# A nanobody against a halobacterial output domain

The nanobody covers a surface of its target, a halobacterial output domain-containing protein from Halobaculum, where a helical segment lies beside a β-strand. Nonpolar side chains fill the space between the two, and acidic residues sit around the rim.

Target sequence: MADGSDEDGSCGDDEIAHAQYDWSSTAPSIAVVETLALAFGREAATLEPLFDAVDPDALDAFFQSESVTESATEVVVTFTVAGRRVTVRGGGGVLVRSNSDDE

Starting nanobody: EVQLVESGGGLVQPGGSLRLSCTTSTSILSIYLVGWYRQAPGKQRELVASIMSGGMEAYADSMKGRFTISRDNARNTVFLEMNNLTTEDTAVYYCNAILREYDYERESYWGQGTQVTVSS

This is the structural model for those sequences.
Amino acid sequence: MADGSDEDGSCGDDEIAHAQYDWSSTAPSIAVVETLALAFGREAATLEPLFDAVDPDALDAFFQSESVTESATEVVVTFTVAGRRVTVRGGGGVLVRSNSDDE
Amino acid sequence: EVQLVESGGGLVQPGGSLRLSCTTSTSILSIYLVGWYRQAPGKQRELVASIMSGGMEAYADSMKGRFTISRDNARNTVFLEMNNLTTEDTAVYYCNAILREYDYERESYWGQGTQVTVSS
């Protein structure tokens, strides 16, 4: 059914796209580009340059570290790309939400 | 060779706050990842928060909403603000830095740790 990961808050962010990946078979940097492609309705190649600005290699290195892979608690990474809020979870979830910007 | 110096630990009452600092001996711009880890007696070292060269921030889910990582590039310093502390947060807190490398080796450096004790 719809969104199983809502936070109860006074002001909600709108989810645009959510996808589940297996980090053993897909790099987090690739997963982010693919999920952004879903959110924008555009080809992944058009979104890669926007993501390069936040150092995708650092994201992959982070998830490869032993401290993260052996962590008992799920880790959560958040950042903004192209005006969208992106959340990447250690369990494979990638979530793209709209920012609350009024443009 | 990089040195990391942690400070800001101490004794605090439940519900209190502390701000930890990690100062690096090299430019923060050459550092790929800086992370805060903690280890309580008898437990494994666990990630608390990390900040990446591109500005992305990571948190262990159990720390969500209580801890904030940030950096001051001009002072070569990374901060961990810890709020609403409980006795379960009692641990030695360590700073770890991973440097950018073009080669097959990434250098990882640890500080000596700073004790945080949450007790009435």

Numbering runs sequentially along each chain, without an antibody scheme. The target's helical side presents V54, D57, A58, L59, A61 and F62, with D55 in a connecting loop, and its strand runs from V75 to F79. All structures and binding outcomes here come from structure prediction, and none has been measured. Edits are always to the binder, and each design is built from and compared with the best design so far.

## The acidic rim

The first design combines Y to V at position 32 in CDR1 with S to N at position 53 in CDR2, and the modelled interaction gets weaker. Binder Y32 lies against target D57, A58 and A61 and hydrogen bonds to the helix backbone, whereas valine reaches only target A58. N53 also loses serine's hydrogen bond to target D55. Either loss could matter, despite a new contact between binder R106 and target A61.

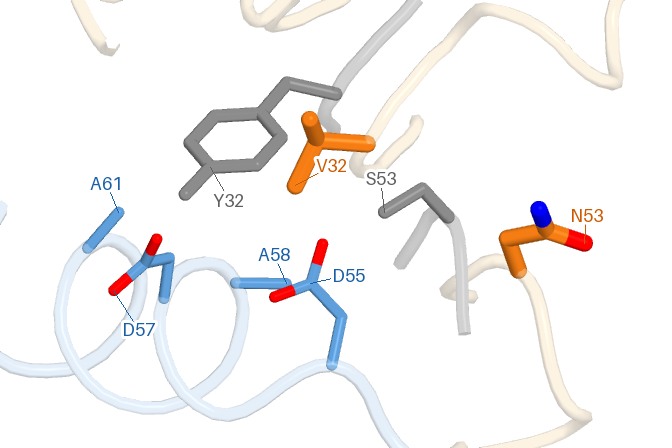
Y to V at position 32 and S to N at position 53, with old side chains gray, new ones orange, and target D55, D57, A58 and A61 blue. Each close-up shows one of several predicted models, with close polar atoms joined by dashes; the discussion ignores those that don't recur across predictions.

G to F at position 54 in CDR2, with R to M at position 106 in CDR3, is predicted to be strongly deleterious. The glycine only grazes target V54 and D55, as the arginine does target A61 and Q64. The variant cannot be placed reliably, so crowding by the new ring is only a guess.

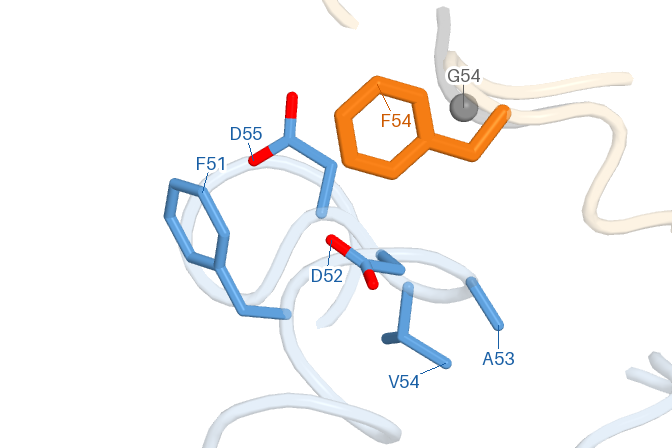
G to F at position 54, beside target F51 through D55.

## Between helix and strand

A to V at position 58 and Y to D at position 59, both in CDR2, make the modelled interaction much weaker. Binder A58 nestles against target F62 and V77, while valine merely brushes target V76. Position 59 keeps its backbone hydrogen bond to target V76. Binder L47, M52 and M56 each lose hydrophobic contact as new backbone bonds form in the framework, suggesting that the nanobody sits differently.

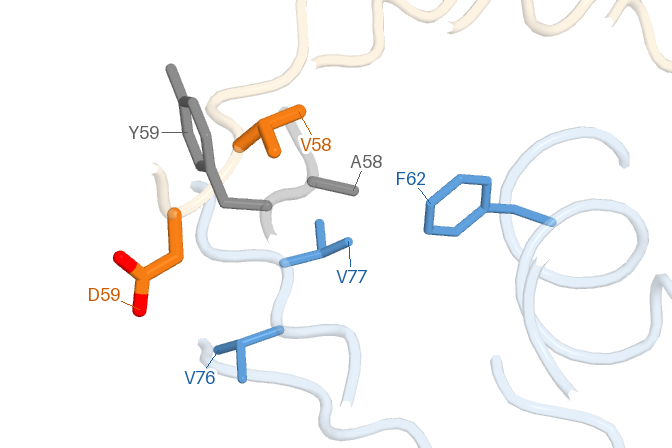
A to V at position 58 and Y to D at position 59, with target F62, V76 and V77.

Pairing S to G at position 53 with A to Y at position 58 is computed to be highly unfavorable. No reliable arrangement of the complex emerges. Glycine lacks the hydroxyl that bonds to target D55, and tyrosine is probably too large for alanine's place against target F62 and V77.

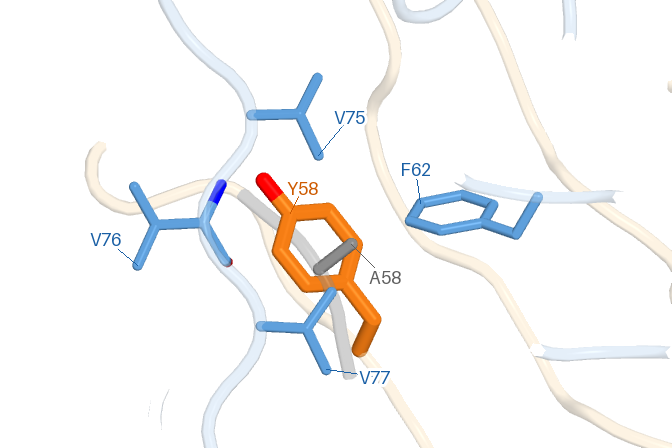
A to Y at position 58, with target F62, V75, V76 and V77.

With Y to F at position 32 and E to L at position 57 in CDR2, the modelled interaction gets stronger, and both edits are carried forward. F32 gives up tyrosine's hydrogen bonding but still covers target D57, A58 and A61, so the ring appears to matter more than the hydroxyl. L57 keeps the backbone hydrogen bond to target T78. Removing a negative charge may suit this acidic target, although the contacts do not show which edit helps.

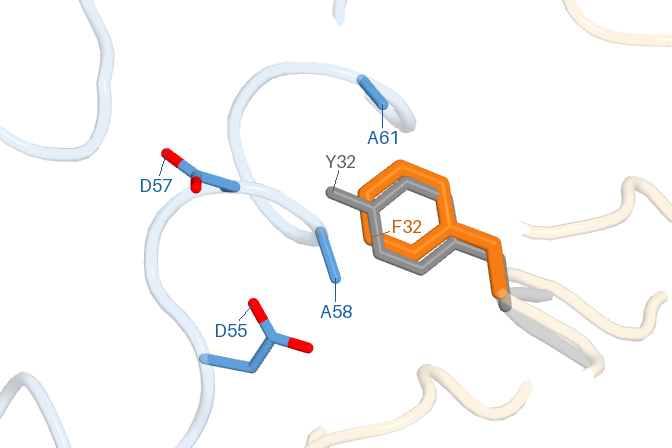
Y to F at position 32, with target D55, D57, A58 and A61.

A to I at position 58, together with R to Y at position 106, is predicted to be strongly deleterious. Beforehand, the alanine rests on target F62 and V77 and the arginine skims target A61. The new contacts are unknown because the placement is uncertain, but a branched isoleucine may not fit where a methyl group does.

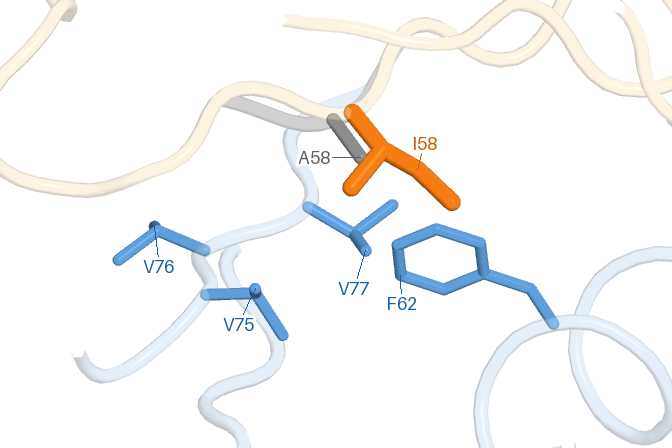
A to I at position 58, laid onto the earlier design's pose, with target F62, V75, V76 and V77.

M to L at position 52 in CDR2, together with E to L at position 101 in CDR3, is predicted to be beneficial, and this becomes the best design so far. L52 keeps methionine's contacts with target A58 and F62 and trades target V77 for L59. Binder S53 settles against target D55, while binder A58 loses target V77. Position 101 makes no lasting contact before or after. Leucine may fit the helix better, or losing another acidic side chain may ease repulsion.

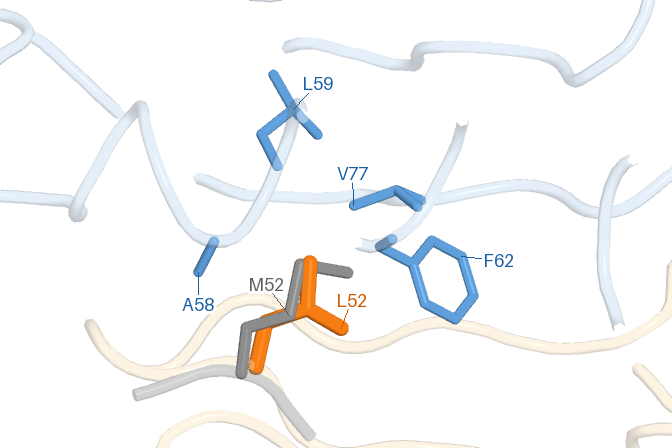
M to L at position 52, with target A58, L59, F62 and V77.

After L to G at position 52 and A to T at position 58, the modelled interaction gets much weaker. The complex has no dependable pose. Glycine removes the side chain that covers target A58, L59 and F62, and threonine adds a polar branch beside target F62, so both plausibly disturb the hydrophobic center.

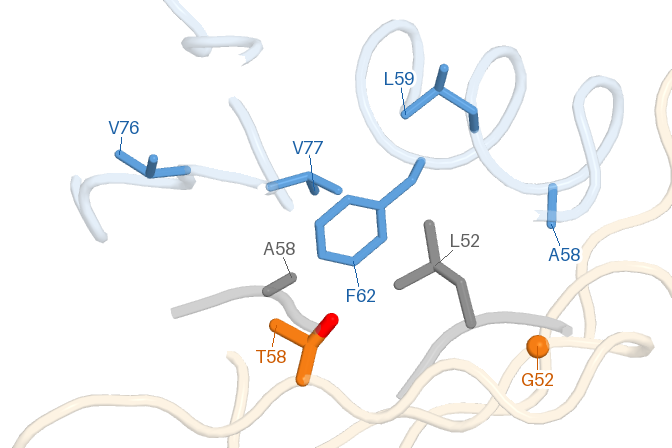
L to G at position 52 and A to T at position 58, with target A58, L59, F62, V76 and V77.

The design with M to H at position 56 in CDR2 and Y to L at position 59 is computed to be highly unfavorable. Binder M56 spans target V54, L59, V77 and F79, and binder Y59 pairs with the backbone of target V76. A polar histidine may suit that greasy patch poorly, but with no trustworthy placement the cause stays open.

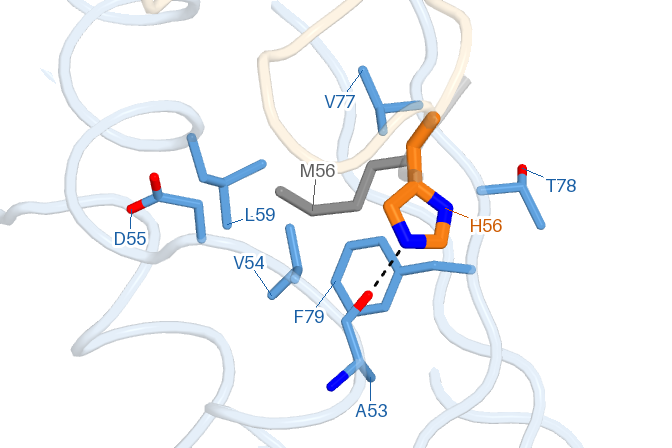
M to H at position 56, with target residues including V54, L59, V77 and F79.

A to I at position 58 plus I to V at position 98 in CDR3 leaves the modelled interaction much weaker. I58 keeps target F62 and adds V77, and V98 grazes target A61 where isoleucine has no stable contact. However, the nanobody shifts: its L52 and M56 leave target L59, and its L57 loses the bond to target T78. Extra bulk at position 58 may lever CDR2 out of place, which new contacts elsewhere do not offset.

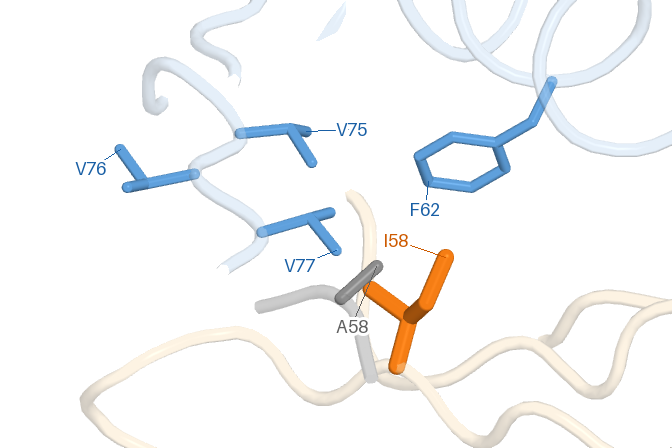
A to I at position 58, with target F62, V75, V76 and V77.

## The helical face and its borders

S to R at position 53 with G to N at position 55, both in CDR2, is predicted to be neutral, and neither edit is kept. R53 replaces serine's hydrogen bond to target D55 with a salt bridge, while binder R100 moves its own bridge from target D55 to D57. N55 lightly touches target T78 and F79, where glycine has no regular contact. The rearranged charges bring no evident net gain.

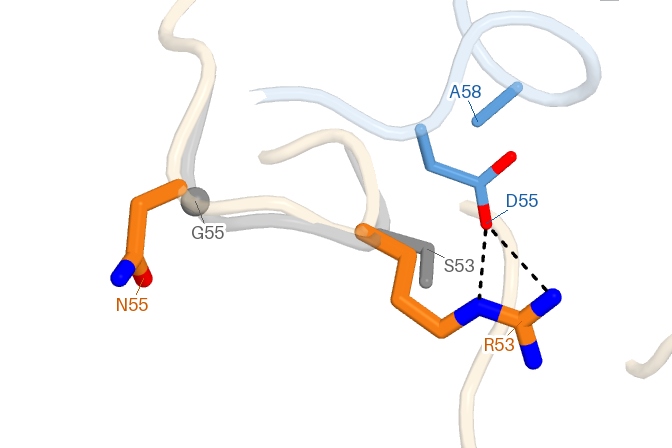
S to R at position 53 and G to N at position 55, with target D55 and A58.

Combining F to V at position 32 with A to V at position 58 is computed to be highly unfavorable. V32 retains target A58 but loses D57 and A61. Binder V58 adds target V77 to its contact with F62, yet the pose moves and binder L52 and M56 again leave target L59. This fits the idea that position 58 has little spare room.

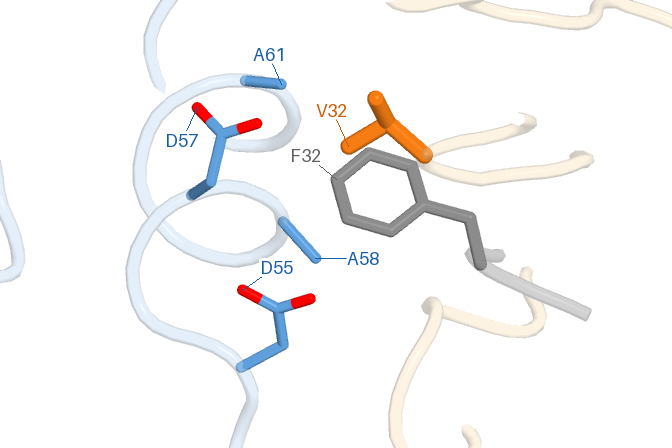
F to V at position 32, with target D55, D57, A58 and A61.

L to M at position 33 in CDR1 and M to P at position 56 leave the modelled interaction about unchanged, so the best design so far stands. M33 extends leucine's contact with target F62 to A58 and A61. P56 holds target V54 and F79 but gives up L59 and V77. The gain and loss may cancel, and binder L52 still covers target L59.

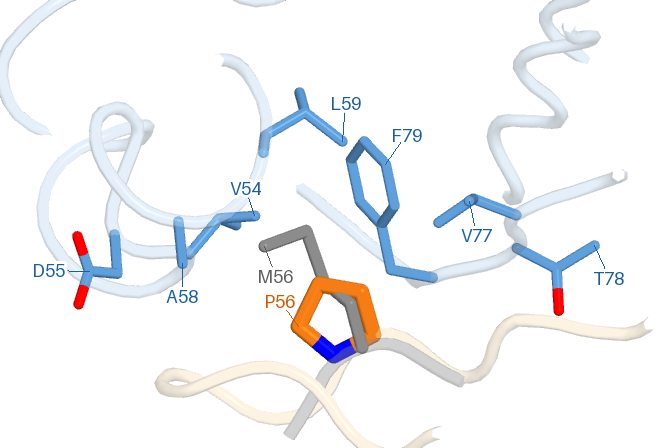
M to P at position 56, with target residues including V54, L59, V77 and F79.

With S to K at position 53 and R to F at position 106, the modelled interaction gets much weaker. K53 lies against target D55 without serine's hydrogen bond or a salt bridge, and F106 loses arginine's faint contact with target A61. Binder R100 also loses its bridge to target D55, and binder L52 leaves target L59. These indirect losses may help explain the size of the drop.

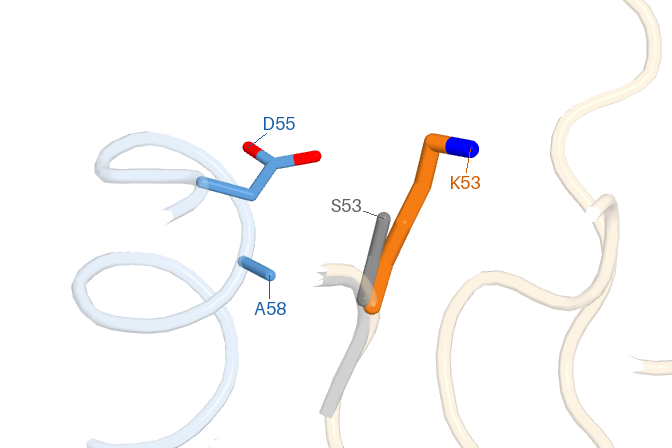
S to K at position 53, with target D55 and A58.

S to I at position 53 and L to E at position 57 are together predicted to be deleterious. I53 touches target D55 but has no hydroxyl to bond with it, and E57 loses the backbone bond to target T78. Binder L52 also leaves target L59, though binder R100 gains a bridge to target D57. Glutamate makes that backbone bond in the starting design, so it cannot alone explain the loss.

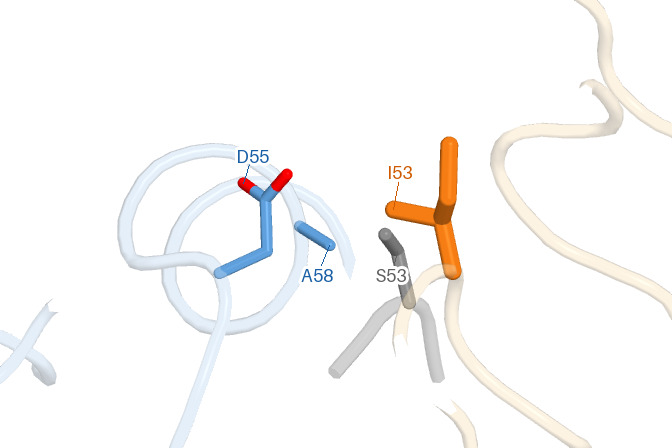
S to I at position 53, with target D55 and A58.

F to V at position 32 with S to N at position 53 is computed to be unfavorable. V32 again keeps only target A58 of the ring's contacts, while N53 here preserves both the hydrogen bond and the packing with target D55. The missing ring is therefore the likelier cause.

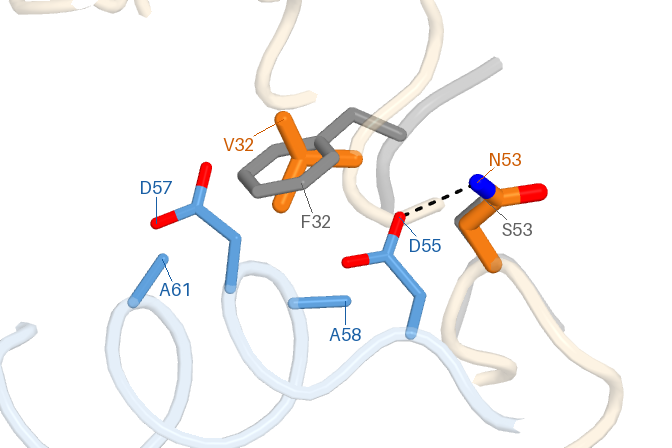
F to V at position 32 and S to N at position 53, with target D55, D57, A58 and A61.

## The whole interface

The best design overall carries Y to F at position 32, M to L at position 52, and E to L at positions 57 and 101. Its modelled interaction is much stronger than the starting design's, and its interface is predicted with confidence.

Final nanobody: EVQLVESGGGLVQPGGSLRLSCTTSTSILSIFLVGWYRQAPGKQRELVASILSGGMLAYADSMKGRFTISRDNARNTVFLEMNNLTTEDTAVYYCNAILRLYDYERESYWGQGTQVTVSS

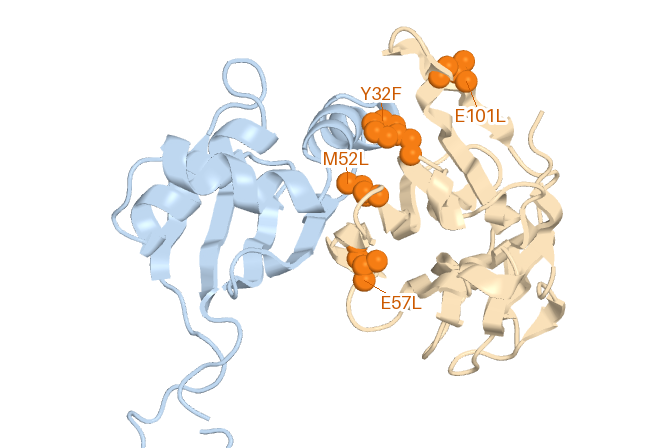
The final complex, with the target pale blue, the binder pale orange, and side chains that differ from the start as orange spheres.

Since every design pairs its edits, preferences at single positions are inferences. The predictions favor hydrophobic cover of the target's helical face: an aromatic ring at binder position 32, leucine at 52, and nonpolar side chains at 33, 47 and 56. Along the target's strand, they favor keeping the backbone bonds from binder L57, Y59 and D61 to target T78, V76 and E74, respectively. At the rim, they favor binder S53 and R100 engaging target D55, though a design with R53 does about as well. Leucine in place of glutamate at binder positions 57 and 101 accompanies the predicted gains.

Most consistently, the predictions favor alanine at binder position 58, against target F62, as every design with a larger residue there has a much weaker modelled interaction. They also argue against valine at binder position 32 and against edits that uncover target L59. Designs replacing binder G54, Y59 or R106 fare poorly too, though the accompanying edits may be responsible.